The target is a DUF1573 domain-containing protein from Paraprevotella, possibly just one domain of it. Its site is a set of strands and adjoining loops, which a 94-residue minibinder met mainly with a helix, a loop and a strand of its own.

Target sequence: MKRQNSIWIWLALIGCVWGFYFFWKQNSHQKSLRTPQDTPKEQPLTELKIKEKVIKLKSVKAGEIATANYILYNIGKNPLVIDYVNPDCNCTSCEISDSITAPGDSMQITLKFNSEGKAGTNFLNTVIKVNTPTELYKLGFVIHVNE

Starting binder: GKPPIPPEEMADGILNINRVYREQGNPYSEIEAERKGPYKTDIFITLEDGKKFTVEVEADENGNLSYKYKSEDGKEEEFKEVEDLLKYIEKEVQ

This is the structural model for those sequences.
């Protein structure tokens, strides 16, 4: 009966190999490496105005998709370029009306929140990168999800 | 030369700072970042009550980041680790 401890050693070794493999695989997929191109002056800077940076959404039932819309005004002299977006949850996806917005025009960023499994009050945030002196902005929304 | 500070790292920093303020009862903070150069970025924080803070982020000659937390009244604290910065912010909000 005491000769079964070799099974535990075997299971421990398998667990370590799989754990190391999954750790490696997740870290390899953690982020796509940035292209090595460093172009700090690739875009002339403009100025933007954001109407609302934090939006309170009306409640939804768990499983529904909620939508937050943000209006960005290009109030500068050069095209406004959205470089990328970084949400704080994979439950949030981002749609943009145009990645380039002419001077004097506006564009819309739409954040879609999947409320499945998210009952309660949720504070969600997304950071965007733009070609303005202030290059990073946090866009937020709050929503209560009913079961 | 040393690599520039990646904007993605500063975006993650904004989200981490936001999480600390949210957990301390300030969920509606405005947080923005201005690039001051390839090796320096300033993060600006405005809380709902109007209080303002700045985190100056610099890279040294080896690419290691350091952080200087500044309040409107001129108090400054420096940190070499982001975890120490976040702990300081958590304590300061209390």
């Amino acid at each position: 009966m005491k000769r079964q401890n070799s099974i535990w050693i075997w299971l421990a070794l398998i667990g370590c190999v799989w754990g190391f493999y999954f750790f490696w695989k997740q870290n390899s997929h953690q982020k796509s490496l940035r292209t090595p191109q460093d172009t700090p002056k690739e875009q002339p800077l403009t100025e933007l105005k954001i109407k609302e940076k934090v939006i309170k959404l009306k409640s939804v039932k768990a499983g529904e998709i909620a939508t937050a819309n943000y209006i960005l005004y290009n109030i500068g002299k050069n095209p406004l370029v959205i470089d990328y977006v970084n949400p704080d949850c994979n439950c949030t996806s981002c749609e943009i009306s145009d990645s380039i917005t002419a001077p004097g025009d506006s564009m819309q960023i739409t954040l879609k929140f999947n409320s499945e499994g998210k009952a309660g009050t949720n504070f969600l945030n997304t950071v965007i990168k733009v070609n303005t002196p202030t290059e990073l902005y946090k866009l937020g929304f709050v929503i209560h999800v009913n079961e | 030369g040393k690599p520039p500070i990646p904007p993605e790292e500063m975006a993650d920093g904004i989200l981490n700072i936001n999480r600390v303020y949210r957990e301390q009862g300030n969920p509606y903070s405005e947080i923005e970042a201005e690039r001051k150069g390839p090796y320096k970025t300033d993060i600006f924080i405005t809380l709902e009550d109007g209080k303002k803070f700045t985190v100056e982020v610099e890279a040294d000659e080896n690419g290691n980041l350091s952080y200087k937390y500044k309040s409107e009244d001129g108090k400054e604290e420096e940190f070499k680790e982001v975890e120490d910065l976040l702990k300081y912010i958590e304590k300061e909000v209390q």

Every structure and effect here came from computational prediction, and none was measured.

With the first candidate, S29A/E34K, the binder was predicted to rank above the starting design. Binder Ala29 kept serine's backbone hydrogen bond to target Lys138, and Lys34 lay against target Pro133 and Thr134, as glutamate had. The contacts didn't explain the gain, but both mutations were carried forward.

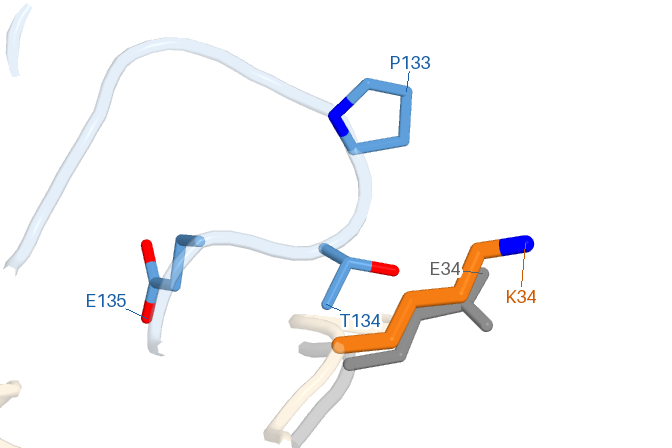
E34K beside target Pro133, Thr134 and Glu135, with the old side chain gray, the new one orange and target residues blue. The close-ups each come from a single predicted structure, whose polar contacts are dashed; the text follows the consensus of the predictions, so the two can differ.

Per the model, binding after K2Y/L15N/R22Y moved sharply downward from the best design so far. Binder Leu15 had rested on target Asp88, Asn125 and Val127. Asparagine kept only Asp88 of these, added a hydrogen bond to the target's Asn86 backbone, and the binder shifted. Tyr22 still touched target Phe123, and position 2 stayed free. Losing a hydrophobic side chain over Val127 may have been the cost.

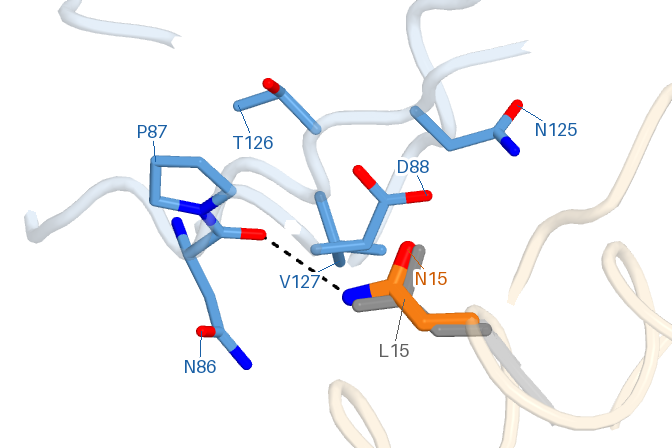
L15N near target Asn86, Asp88, Asn125 and Val127, with the old binder laid onto the new pose.

As for P4V/P7E, predicted binding suffered badly. Binder Val4 only grazed target Pro40. Glu7 gained a salt bridge to target Lys129, but lost proline's backbone hydrogen bond to Tyr84 and sat near the target's acidic Asp83 and Glu135. Binder Glu8 and Asp12 also lost their hydrogen bonds. Repulsion and a loosened helix may have outweighed the new charge pair.

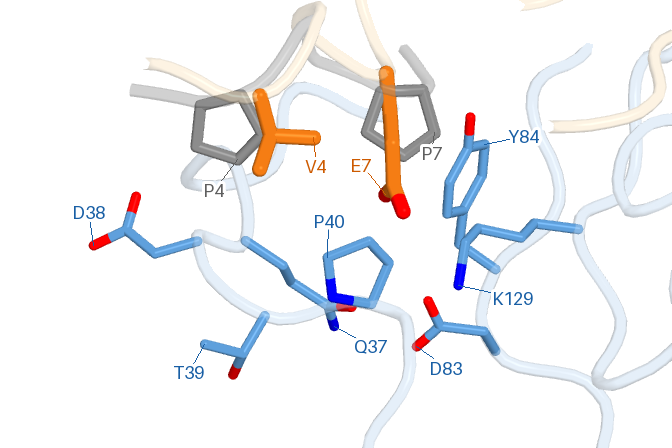
P7E and P4V, with target Pro40, Asp83, Tyr84 and Lys129.

P7L/N18K, against the best design so far, was predicted to be far weaker. The model couldn't place it reliably, so we only know what was replaced: binder Pro7, seated on target Tyr84 and Lys129, and Asn18, hydrogen-bonded to target Lys138. Putting lysine beside lysine is one plausible problem.

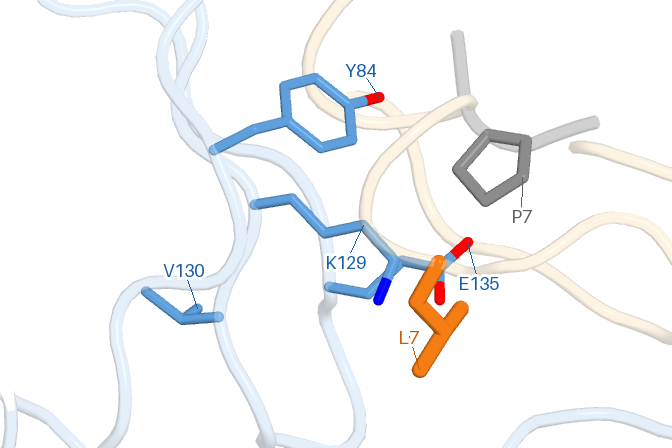
P7L near target Tyr84 and Lys129, laid onto the earlier design's pose.

The I14V/L15I/P27Q variant was expected to bind much worse, again without a dependable placement. Binder Ile14 had nestled against target Val127, Leu136 and Lys138, with Leu15 alongside, while Pro27 had touched target Phe123. Thinning the nonpolar contact in both places may have been too much.

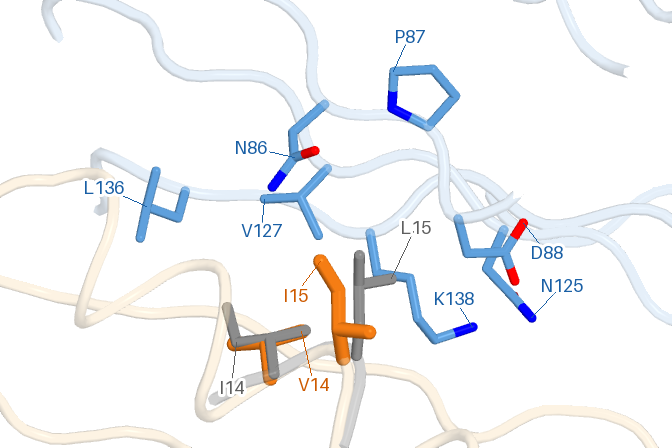
L15I and I14V near target Asn125, Val127 and Leu136, laid onto the earlier design's pose.

With L15I/E32D, the binder stood alongside the best design so far in the prediction, and neither mutation was kept. Binder Ile15 held target Asp88 and Val127 but let go of Asn125, and the shorter Asp32 preserved the salt bridge to target Lys53. So L15I alone seems unlikely to explain the previous candidate's drop.

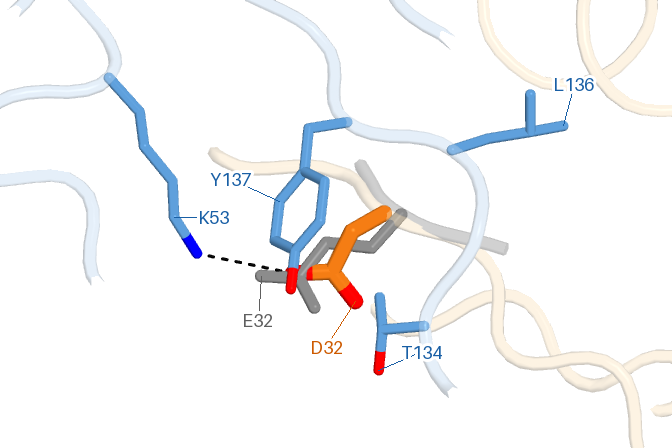
E32D with target Lys53, Thr134 and Tyr137.

Per the model, K34E/P38Y/V82I moved binding neither up nor down, and it was set aside. The binder's restored Glu34 still lay on target Pro133 and Thr134, while positions 38 and 82 made no lasting contact. This suggests that the charge at 34 mattered little, though the accompanying mutations could have masked an effect.

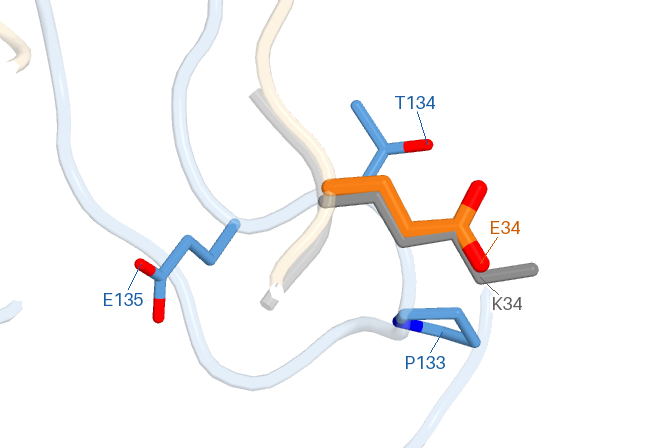
K34E beside target Pro133, Thr134 and Glu135.

In the case of I31T/A33Q, computed binding deteriorated greatly, leaving no trustworthy pose. Binder Ile31 had paired backbone to backbone with target Lys138, and Ala33 with Glu135 and Leu136, as neighboring strands do in a sheet. Their side chains had also leaned on Lys138 and Leu136, respectively. Polar replacements, one of them bulkier, may have disturbed that close fit.

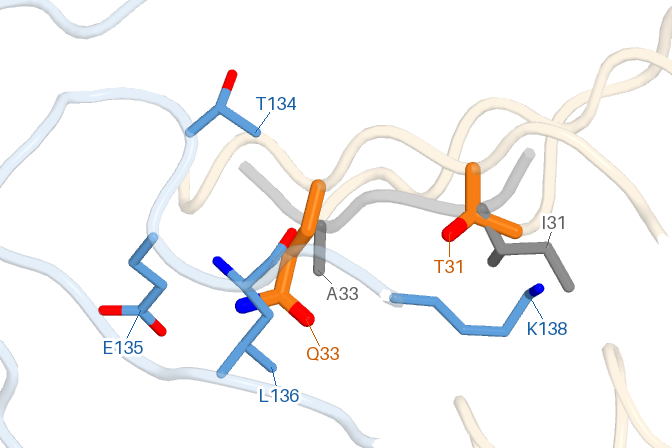
A33Q and I31T near target Glu135, Leu136 and Lys138, laid onto the earlier design's pose.

P3R/P4K/N18Q came out roughly equivalent to the best design so far in the prediction, and wasn't adopted. Binder positions 3 and 4 stayed clear of the target, while Gln18 reproduced asparagine's hydrogen bond to target Lys138. A neutral amide of either length apparently suited that lysine.

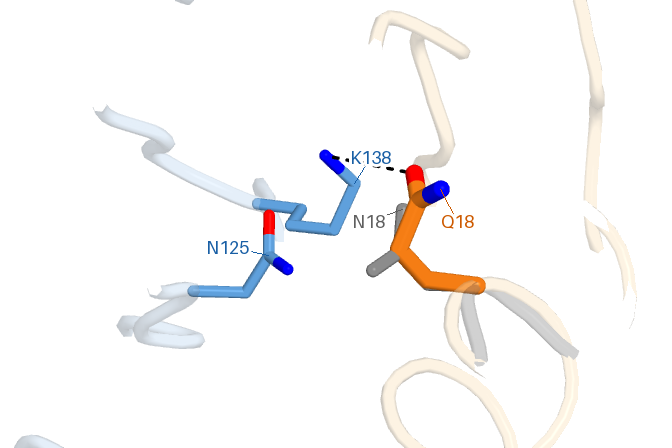
N18Q with target Asn125 and Lys138.

The P6T/R22I/E90K variant was predicted to bind better, and it became the best design so far. Of the three binder positions, only 22 touched the target, where isoleucine replaced arginine against Phe123. Binder Asn18 gained a hydrogen bond to target Asn125, though Tyr28 lost touch with Phe123. A nonpolar side chain is a sensible partner for an aromatic ring, but no candidate isolated its contribution.

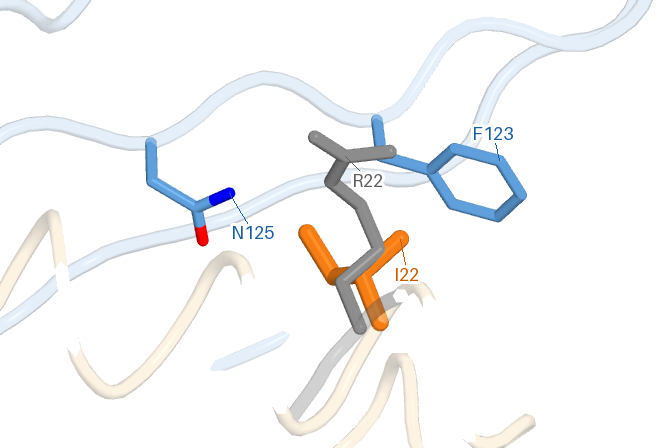
R22I with target Phe123 and Asn125.

With P7T/V82I, the binder was predicted to rank level with this new design, which stayed in place. Binder Thr7 still touched target Tyr84 but lost the hydrogen bond and the contact with Lys129, while position 82 stayed off the interface. Binder Ala11 now reached Tyr84, perhaps compensating. Proline at 7 therefore looked replaceable, at least by something compact.

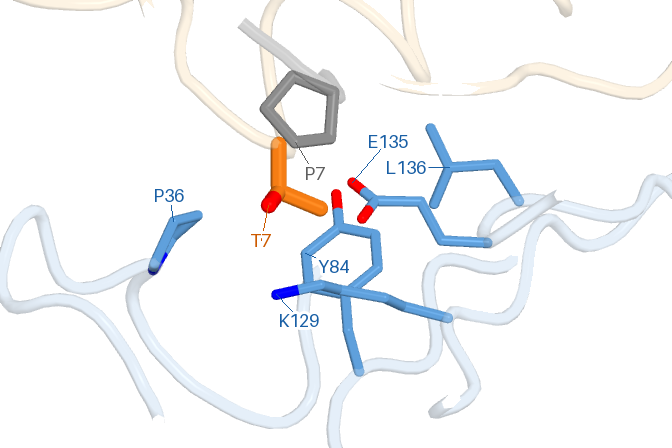
P7T with target Tyr84, Lys129 and Glu135.

Per the model, binding after D12P/P27W fell steeply, and no reliable arrangement emerged. Binder Asp12 had hydrogen-bonded to target Asn86, and Pro27 had rested on target Phe123. Proline inside a helix breaks backbone hydrogen bonding, and tryptophan needs far more room than proline, so either could have been responsible.

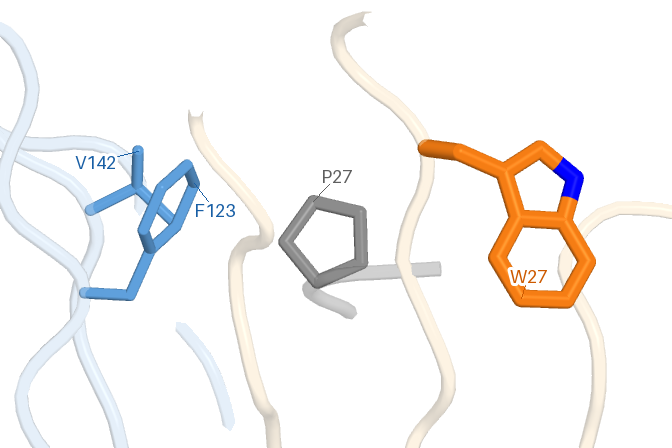
P27W near target Phe123 and Val142, laid onto the earlier design's pose.

Turning to E32Y/A33K, predicted binding suffered heavily, with the pose left uncertain. Binder Glu32 had formed a salt bridge with target Lys53, and Ala33 had sat against target Leu136. This was the second large drop involving a long side chain at 33, which hints at limited space there.

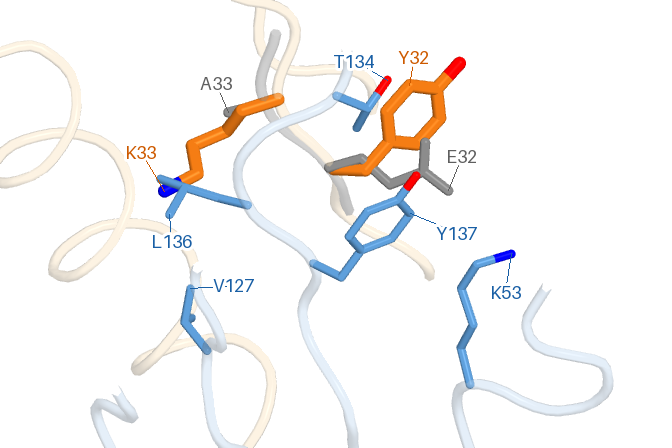
E32Y and A33K near target Lys53, Leu136 and Tyr137, laid onto the earlier design's pose.

P3A/E32M, against the best design so far, was computed to be about equivalent and wasn't retained. Binder Ala3 just brushed target Arg34. Met32 gave up the salt bridge but lay along target Lys53, Thr134 and Tyr137. The charge at 32 thus seemed dispensable, which shifts suspicion for the previous drop toward Lys33 or tyrosine's bulk.

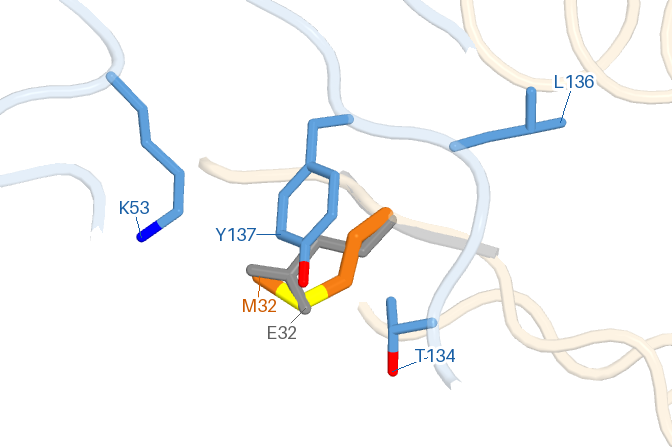
E32M with target Lys53, Thr134 and Tyr137.

The K2P/L15F/I45V variant was expected to bind about equally, and it wasn't taken up. Binder Phe15 kept leucine's partners and added target Asn86, Pro2 skimmed target Gln37, and position 45 made no steady contact. Meanwhile, binder Tyr28 slipped off target Lys56 and Val142, so gains and losses may have canceled.

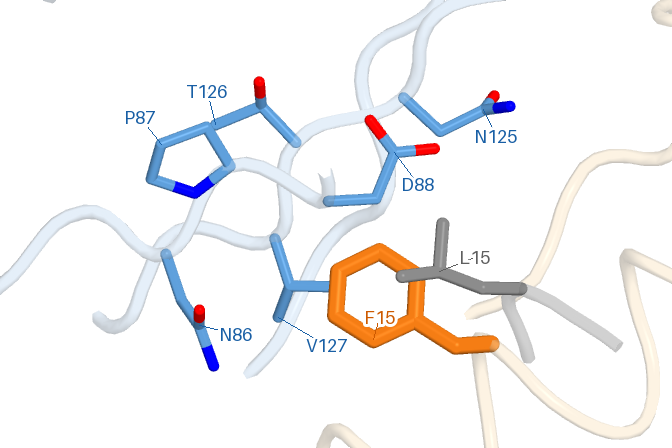
L15F with target Asn86, Asp88, Asn125 and Val127.

The best design overall combined S29A/E34K with P6T/R22I/E90K. It was predicted to bind far better than the start, with a confidently modelled interface.

Final binder: GKPPITPEEMADGILNINRVYIEQGNPYAEIEAKRKGPYKTDIFITLEDGKKFTVEVEADENGNLSYKYKSEDGKEEEFKEVEDLLKYIKKEVQ

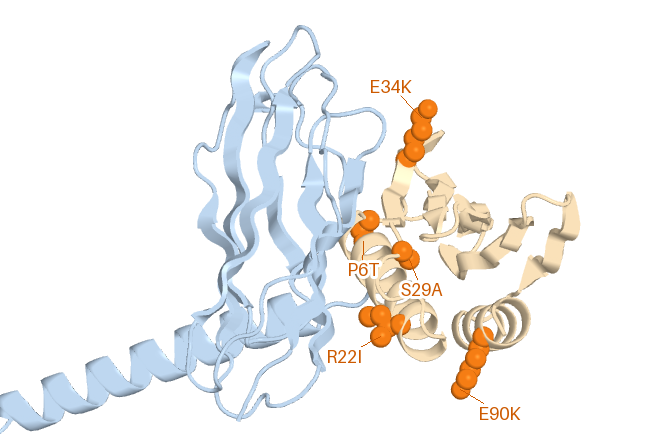
The final complex, with the target pale blue, the binder pale orange and side chains that differ from the start as orange spheres.

So what does this target want? Remembering that mutations always came in groups, the predictions favor a binder strand paired with target Glu135, Leu136 and Lys138, with isoleucine at binder position 31 and a small alanine at 33. They favor a helix that covers target Val127 with Ile14 and a hydrophobic residue at 15, whether leucine, isoleucine or phenylalanine.

Around that core, they favor a compact binder residue at 7 against target Tyr84, a neutral amide at 18 for target Lys138, and Ile22 and Pro27 against target Phe123. Binder position 32 accepted either acid or methionine, and 34 either charge. The changes to avoid, on these predictions, are long side chains at 33, a small polar residue at 15, proline within the helix, and like charges facing each other, as with glutamate at 7 or, possibly, lysine at 18.